Fitting a minibinder to an oily, arginine-edged site

How can one small protein cover a greasy surface and also satisfy the positive charges around it? That is the problem posed by this site on a PPOX class F420-dependent oxidoreductase from Dictyobacter, where leucines, isoleucines and aromatic rings lie close to several arginines. Every structure and binding change described here is a computer prediction, with no measurement behind it.

Target sequence: MSIEKEQASTPVSFDYLNGEQFILLKTFRKSGQAVPTPVWFAQDQGKLYITTMKGAAKVKRIHNNGSVLLAPCNRGGAVHGPEISGLGRELPLSEQPHAKEVLARKYGLLYKIIMTIGKLRKTQQTILEIQPGQ

Starting binder: SEAERVIRSILRLYREAVTLLRVKYNAPDPDDNEEKYREELREVLRDLRAIFPVPLAIALAAAAQ

In silico complex, binder last:
């Protein structure tokens, strides 16, 4: 089997996001229109994990098109670093425990408080994973 | 002082929790049901305040001094 890679693209890395609290995540409608949303995230072993609402539009958009763009931003979405590509997917339940540990490691007690409130309100939540893209 | 350090820590924790919840529930997405998520944000912020009622009141009162 021959793999067509090294299309002159530089390997991307999320290392430059170390120390960042938010990214502006662009997901795409079927039309190709980008929809930017600020999200908080945690990083582990070159991947990003984002907790979000189950059934949120960004989750549905990723199901249709996993290609995303992202850049570090403030909480209001104002970008302050380079935009890079990624490949996103919604994690199956079997993979979510590791992602939750990563999020808890970054946010500590804050993560536990936030997730407990969501659980008490029976809000269904999910996790997106983003890998570096091309 | 120790009391000031503890109060500032509690206030910081509360402010960070509000920020993260606002981003999680209030990141505007034109394709989401905006009214549903706005209602959910109101309820989760109410629950957050129920967790912090006394410590937050102490922190706010001490910060005014």
């Amino acid at each position: 089997m021959s793999i067509e890679k090294e299309q002159a693209s530089t390997p991307v890395s999320f290392d430059y996001l170390n120390g960042e609290q938010f990214i502006l995540l662009k997901t795409f409608r079927k039309s190709g229109q980008a929809v930017p949303t600020p999200v908080w995230f945690a990083q582990d072993q070159g991947k990003l994990y984002i907790t979000t609402m189950k059934g949120a539009a960004k989750v549905k958009r990723i199901h249709n098109n996993g290609s995303v763009l992202l850049a570090p931003c403030n909480r209001g979405g104002a970008v302050h670093g380079p935009e890079i590509s990624g490949l996103g997917r919604e994690l199956p339940l079997s993979e979510q425990p590791h992602a939750k540990e990563v999020l808890a490691r970054k946010y500590g007690l804050l993560y536990k408080i936030i997730m407990t409130i969501g659980k008490l309100r029976k809000t269904q939540q999910t996790i997106l994973e983003i890998q570096p893209g091309q | 002082s120790e009391a000031e350090r503890v109060i500032r820590s509690i206030l910081r924790l509360y402010r960070e929790a509000v920020t993260l919840l606002r981003v999680k529930y209030n990141a505007p997405d034109p394709d989401d049901n905006e009214e549903k998520y706005r209602e959910e944000l109101r309820e989760v912020l109410r629950d957050l305040r129920a967790i912090f009622p006394v410590p937050l009141a102490i922190a706010l009162a001490a910060a005014a001094q």

The binder has 65 residues and meets the target with its first two helices and the loop between them. Each round edits the template, meaning the best design up to that point, and is compared with it. Edits are discarded unless the round makes a new template. Edited residues always belong to the binder, and the partners they touch belong to the target.

1. What does E43A+D47P do in the second helix? Both acids form salt bridges with the target's R121, and D47 also leans on I117. Result: the variant is a far poorer predicted binder. A43 still touches R121 and P47 still touches I117, but both bridges are gone. Proline also lacks the backbone NH that a helix needs, so lost charge and helix strain may both contribute.

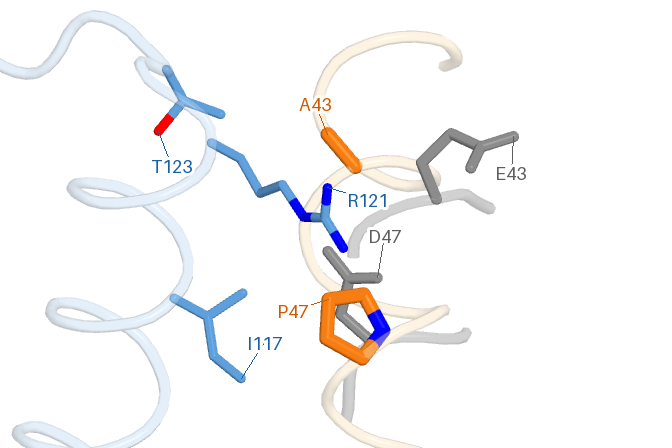
E43A+D47P beside the target's I117, R121 and T123, with old side chains in gray, new ones in orange and target residues in blue. Throughout, dashed lines are the polar contacts of just the one model drawn; some don't hold up in repeat predictions, and the text doesn't count them.

2. How does L20G+A27Y fare? L20, in the first helix, nestles among the target's Q21, F22, W40, Y107, L110 and I114, with a backbone hydrogen bond to W40. A27, in the loop, grazes the target's T37 and P38. Result: the pair is expected to hurt badly. The model cannot place the binder reliably. Glycine probably leaves an oily pocket empty and loosens the helix, though the tyrosine may add to the damage.

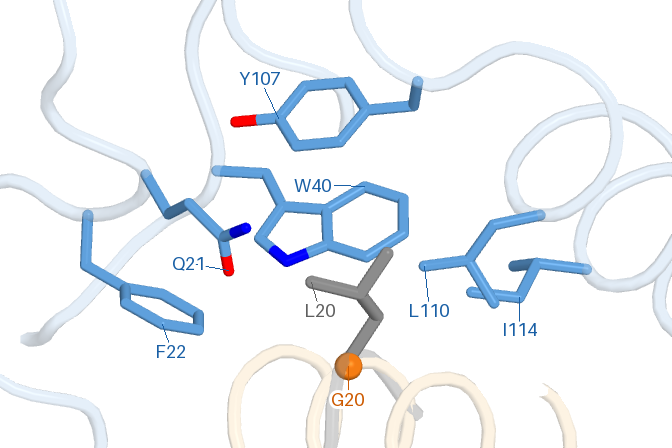
L20G among the target's Q21, F22, W40, Y107, L110 and I114.

3. What about L21F+I51A? L21, in the first helix, rests on the target's I114, and I51, in the second, on I117. Result: this is a much poorer predicted binder. F21 reaches both isoleucines, while A51 has no lasting partner. The ring may fit awkwardly, or its added contact may fail to repay the loss of I51.

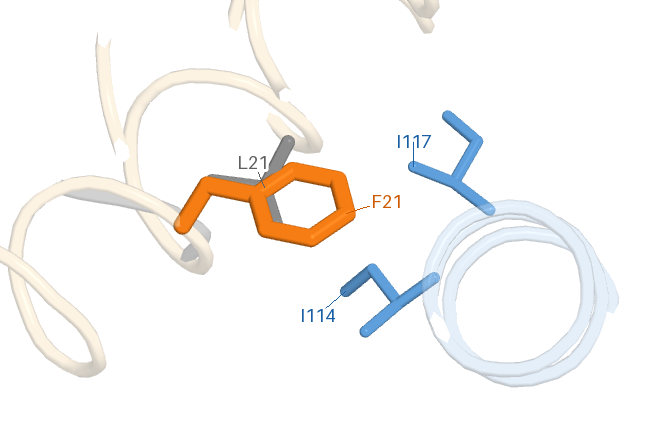
L21F next to the target's I114 and I117.

4. What happens with L20A+L21K? These neighboring leucines both touch the target's I114, and L20 also fills the pocket by F22 and W40. Result: a far poorer predicted binder emerges, with no dependable bound position. Shrinking one leucine and putting a charge on the other plausibly strips the helix of much of its oily face.

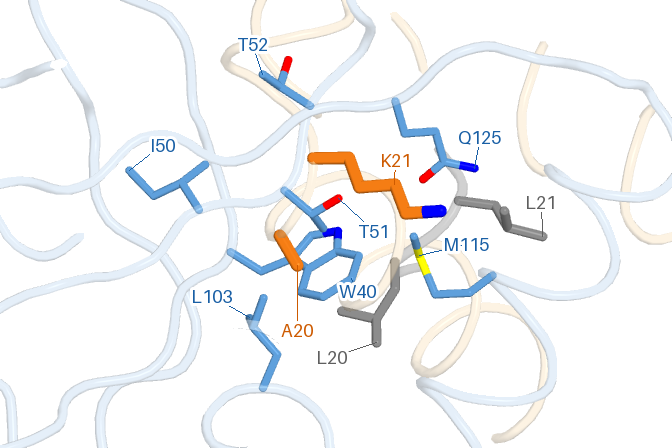
L20A+L21K, overlaid on the template's pose, with target residues including W40, T52, L103 and M115.

5. Is D29F+V44I a gain or a loss? In the loop, D29 lies against the target's T37 and pairs with R61. In the second helix, V44 touches I117 and R121. Result: the edits are expected to hurt severely, and the binder's placement becomes uncertain. Phenylalanine cannot replace a salt bridge, and isoleucine may crowd its neighbors, but there are no reliable contacts to check either idea against.

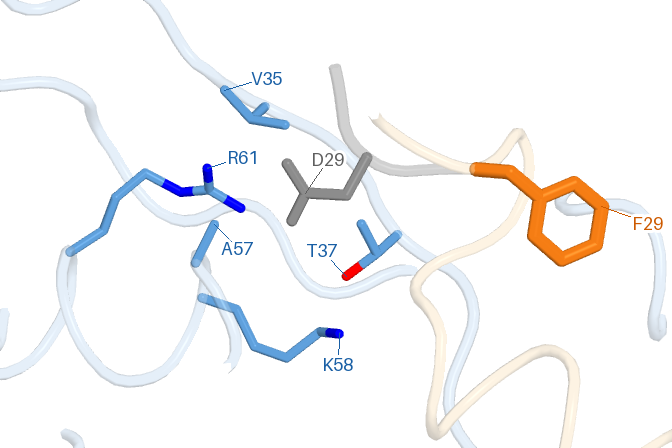
D29F, overlaid on the template's pose, near the target's V35, T37 and R61.

6. Where does L20N+D31F lead? L20 occupies the hydrophobic pocket, while the loop's D31 makes salt bridges to the target's R29 and R61. Result: it leads to a much poorer predicted binder, for which no convincing arrangement is found. Both swaps look mismatched, with a polar amide offered to an oily site and an oily ring to a charged one.

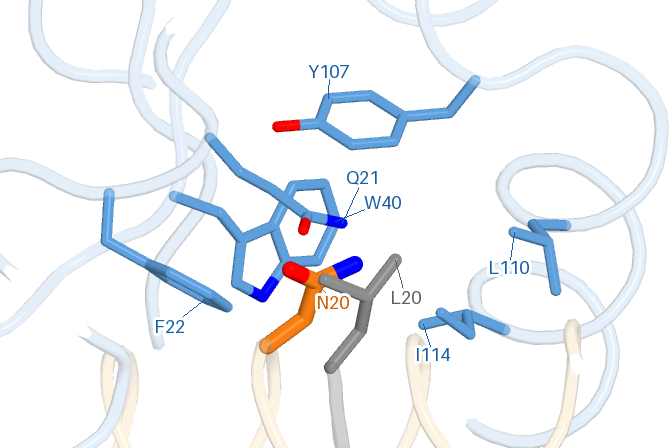
L20N, overlaid on the template's pose, amid the target's F22, W40, Y107, L110 and I114.

7. What comes of K24L+P53E? K24, in the first helix, touches the target's T52 and hydrogen bonds to Q125. P53, in the second helix, has no steady partner. Result: the variant is a better predicted binder and becomes the template. L24 gives up the hydrogen bond and settles against the target's W40, T51, T52 and M53. Leucine is likely easier to bury here than a charged lysine. E53 makes no lasting contact, although it could matter through the binder's fold.

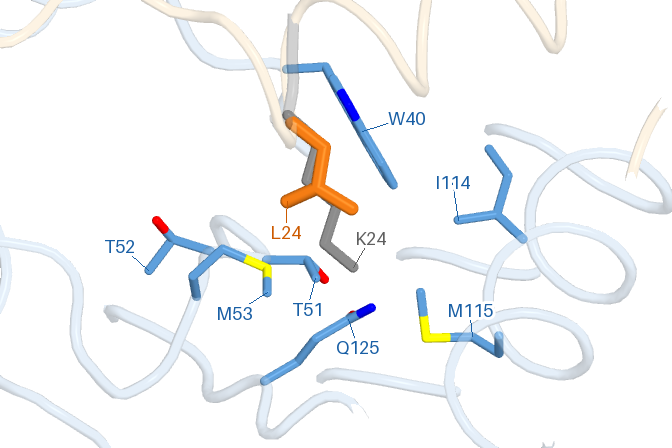
K24L with target residues including W40, T51, T52, M53 and Q125.

8. What is the effect of T19D+V44A? T19, in the first helix, touches the target's F22 and hydrogen bonds to R75. V44 now rests only on I117. Result: the pair is expected to help, and this design takes over as the template. D19 forms a salt bridge with R75, A44 only brushes I117, and the binder's L20 picks up contact with the target's Q21. Charge pairing is an appealing explanation, but the smaller residue at 44 may contribute too.

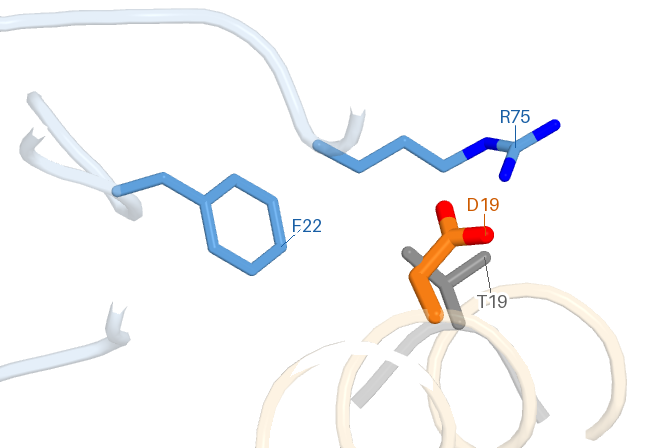
T19D beside the target's F22 and R75.

9. How does D19F+D32V compare? D19 pairs with the target's R75. The loop's D32 lies against A56 and A57, hydrogen bonding to the backbone of the latter. Result: it is a far poorer predicted binder. F19 touches F22 and R75 without a salt bridge, and V32 loses its hold. The binder's E16 now pairs with R75, but its L20 loses Q21, Y107 and the bond to W40, suggesting that the disturbance spreads into the pocket.

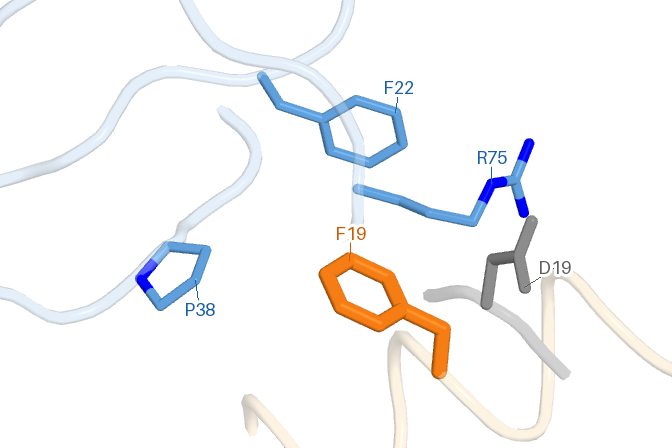
D19F near the target's F22, P38 and R75.

10. What does L20F+L21A change? L20 sits in the pocket and bonds through its backbone to the target's W40, while L21 covers I114. Result: these edits are expected to hurt. F20 keeps the same neighbors but not the hydrogen bond, A21 hardly reaches I114, and the binder's Y25 loses a hydrogen bond to the target's T123. The ring may nudge the helix out of place, and alanine probably covers too little.

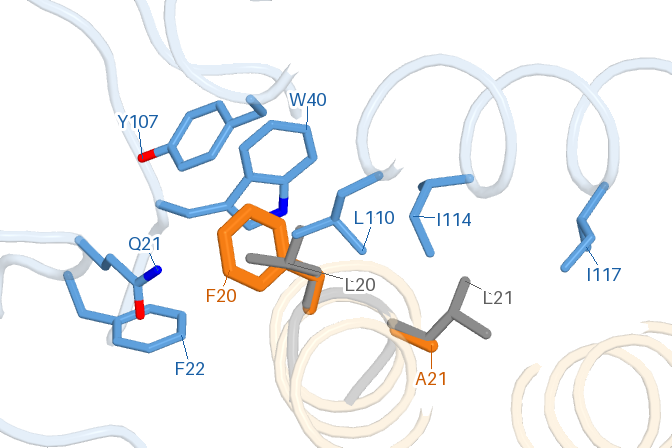
L20F+L21A with target residues including F22, W40, L110, I114 and I117.

11. What follows from Y37R+D47T in the second helix? Y37 touches the target's M53, and D47 touches I117 while pairing with R121. Result: a better predicted binder follows, and it becomes the template. R37 has no steady partner, and T47 trades the salt bridge for contact with I117 and L120. The binder's L13, L21 and L24 gain contact with the target's I113, I117 and W40 respectively, and its R46 no longer sits near the like-charged R121. Closer hydrophobic packing and less repulsion may explain the gain. The bridge from 47 appears dispensable, which points back to proline or the loss of E43 in round 1.

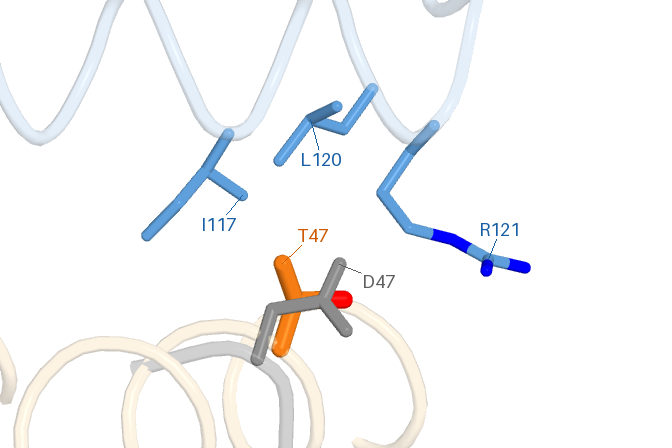
D47T beside the target's I117, L120 and R121.

12. What does A27M+D31S do in the loop? A27 now rests on the target's P38, and D31 pairs with its R29 and R61. Result: the variant is a poorer predicted binder. M27 only skims P38 and K58, S31 makes neither salt bridge, and the binder's L24 slips off W40. A neutral serine is probably a weak substitute between two arginines, and methionine's length brings no firm contact in return.

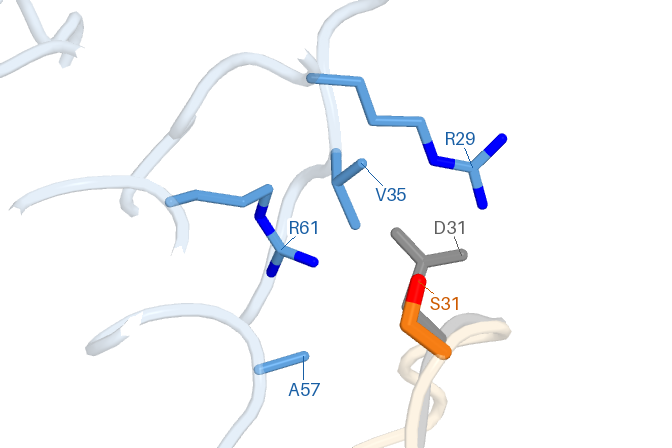
D31S near the target's R29, V35, A57 and R61.

13. How does E16L+V23F play out in the first helix? E16 touches the target's L110, and V23 fits against F22, V39, W40 and R75. Result: the combination is expected to hurt. L16 adds the target's Q21, F23 exchanges W40 for P38, and the binder's T47 loses L120. The ring may be too large for the valine's niche, although the removed acid could also matter.

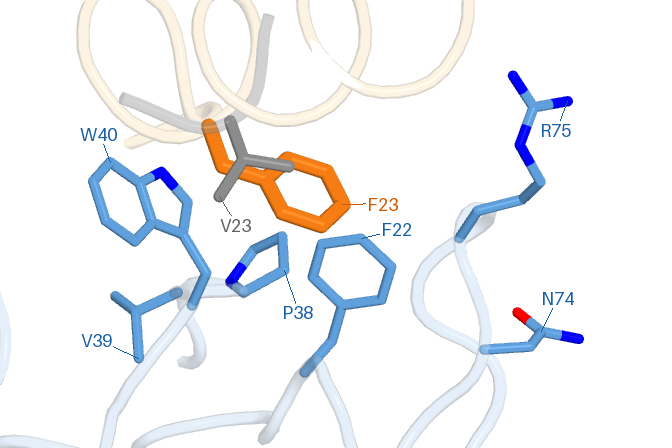
V23F among the target's F22, P38, V39, W40, N74 and R75.

14. What about D31S+D32G? These loop acids supply salt bridges to the target's R29 and R61 and a hydrogen bond to the backbone of A57. Result: the design is a poorer predicted binder. All those bonds vanish, and the binder's L24, A27 and D29 lose contact with the target's W40, P38 and T37 respectively. The acids seem to hold the surrounding loop in position, and glycine may loosen it further.

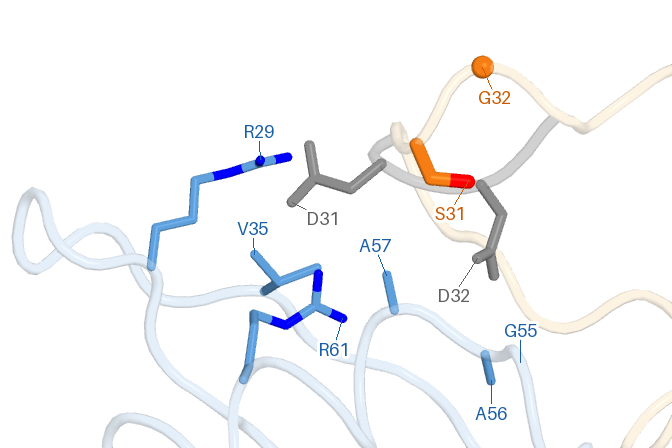
D31S+D32G with target residues including R29, A56, A57 and R61.

15. Does A27R+D29S help or hurt? A27 touches the target's P38, while D29 touches its T37 and pairs with R61. Result: it is expected to hurt. R27 reaches M53 and A56, S29 makes only a hydrogen bond to R61, and the binder's P30 and T47 lose V35 and L120. Replacing an acid and adding a base likely makes the loop a worse match for this positive patch.

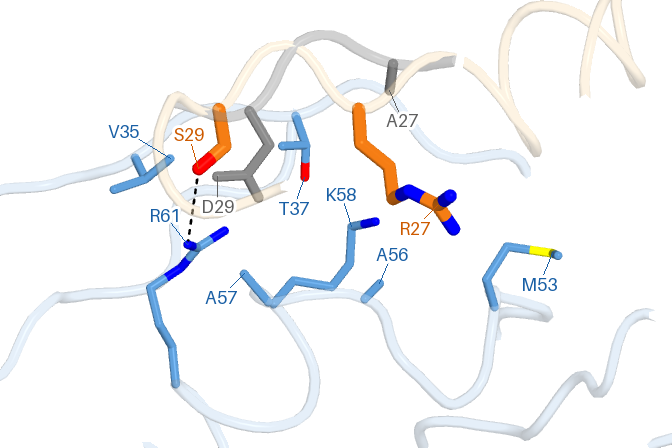
A27R+D29S with target residues including T37, M53, A56 and R61.

16. What is the outcome of A17I+P28S? A17, in the first helix, lightly touches the target's L110 and I114, and the loop's P28 grazes its P36 and T37. Result: the variant is about as good a predicted binder as the template, which stays. I17 meets L110, I113 and I114, while S28 has no lasting contact. Meanwhile the binder's L13 loses L109 and I113, and its L21 loses I117, so packing may simply be redistributed.

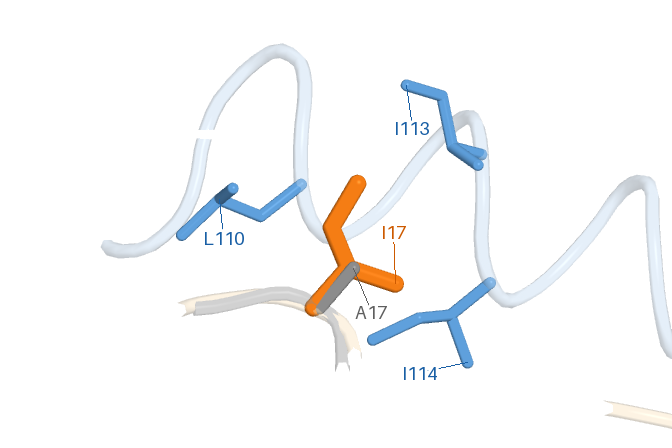
A17I against the target's L110, I113 and I114.

17. What does E40R+A44Q bring to the second helix? E40 is only just in reach of the target's M53, and A44 of I117. Result: it brings a poorer predicted binder. R40 lies on M53, and Q44 touches I117 and R121 and hydrogen bonds to T123. However, the binder's Y25 loses its own bond to T123, L24 leaves M53, and E43 loses packing against R121. The longer side chains appear to displace existing interactions.

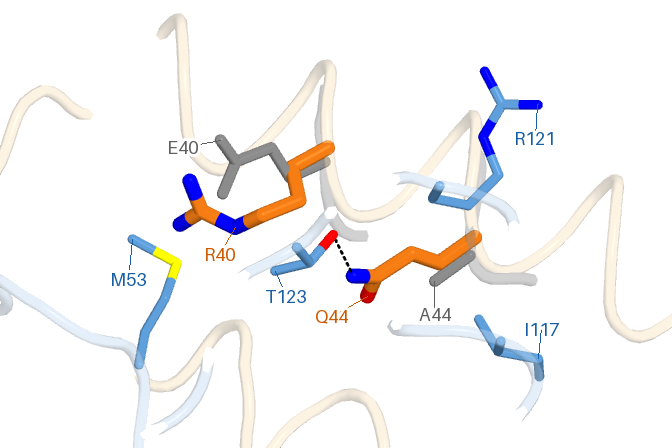
E40R+A44Q beside the target's M53, I117, R121 and T123.

18. How does A44I+F52W fare in the same helix? A44 brushes the target's I117, and F52 rests on I113. Result: the pair is expected to hurt a great deal. I44 reaches I117 and R121 and W52 stays on I113, but the binder's L13 loses L109 and I113, and its L24 loses W40. Extra bulk on the second helix may be shifting the first away from the target.

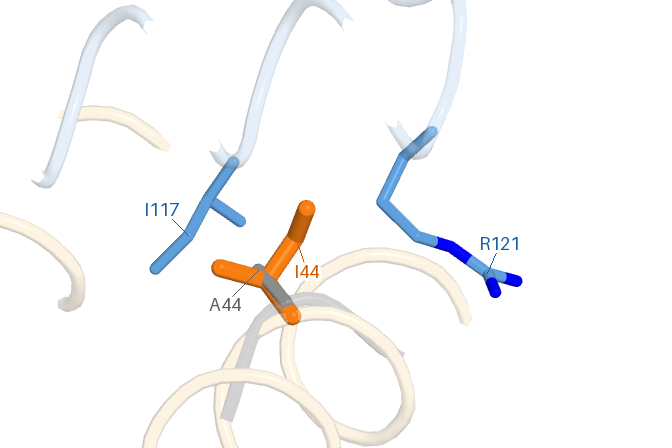
A44I next to the target's I117 and R121.

19. What happens with A17F+L20E? A17 skims the target's L110 and I114, and L20 fills the pocket formed by F22, W40, Y107, L110 and I114. Result: this is a much poorer predicted binder. E20 hydrogen bonds to W40 and pairs with R75, but abandons Y107 and I114. F17 takes up L109, L110 and I113, all of which the binder's L13 loses. The new polar bonds probably cannot repay the lost hydrophobic packing.

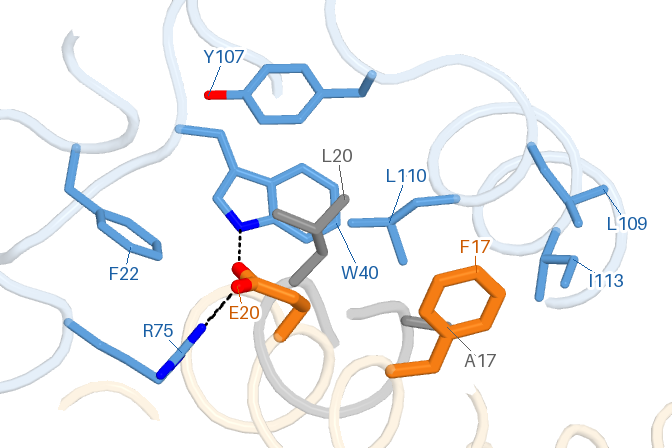
A17F+L20E among the target's F22, W40, R75, Y107, L109, L110 and I113.

The best design overall is the template from round 11, carrying T19D+K24L+Y37R+V44A+D47T+P53E. It is a far better predicted binder than the starting design, and its interface is modelled with confidence.

Final binder: SEAERVIRSILRLYREAVDLLRVLYNAPDPDDNEEKRREELREALRTLRAIFEVPLAIALAAAAQ

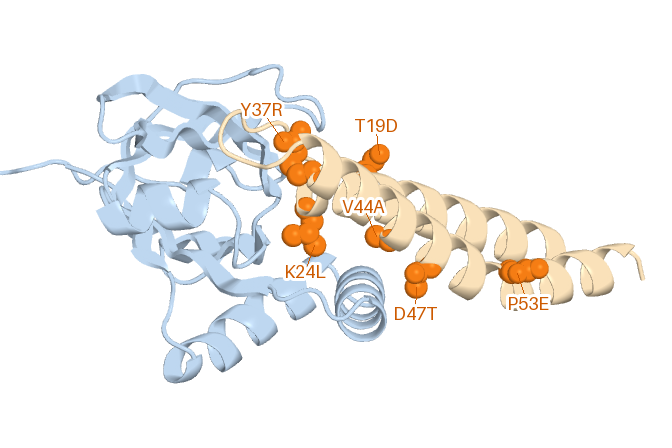
The whole final complex, with the target in pale blue, the binder in pale orange and side chains that differ from the start as orange spheres.

So what does this target want from a binder? Because edits came in pairs, the case for any single residue is an inference. The predictions favor a first helix with medium-sized aliphatic side chains: L20 in the pocket by the target's F22 and W40, V23 beside it, L24 against W40 and M53, and L13 and L21 along the target helix running from L109 to I117. Every pair that replaces L20 is expected to hurt, whether the newcomer is small, polar, charged or aromatic.

Around this core, the predictions favor acids facing arginines. The binder's D19 meets R75, its D29 and D31 meet the target's R61 and R29, and its E43 meets R121, while D32 holds the backbone of A57. On the second helix, they favor a small residue at 44 and threonine at 47, with L48, I51 and F52 covering the target's I117 and I113.

The changes to avoid are charge in the oily pocket, proline at binder position 47, loss of the loop's acids, and bulk at positions 23, 27 and 44. In these models, a larger side chain often gains contacts of its own while its neighbors lose theirs.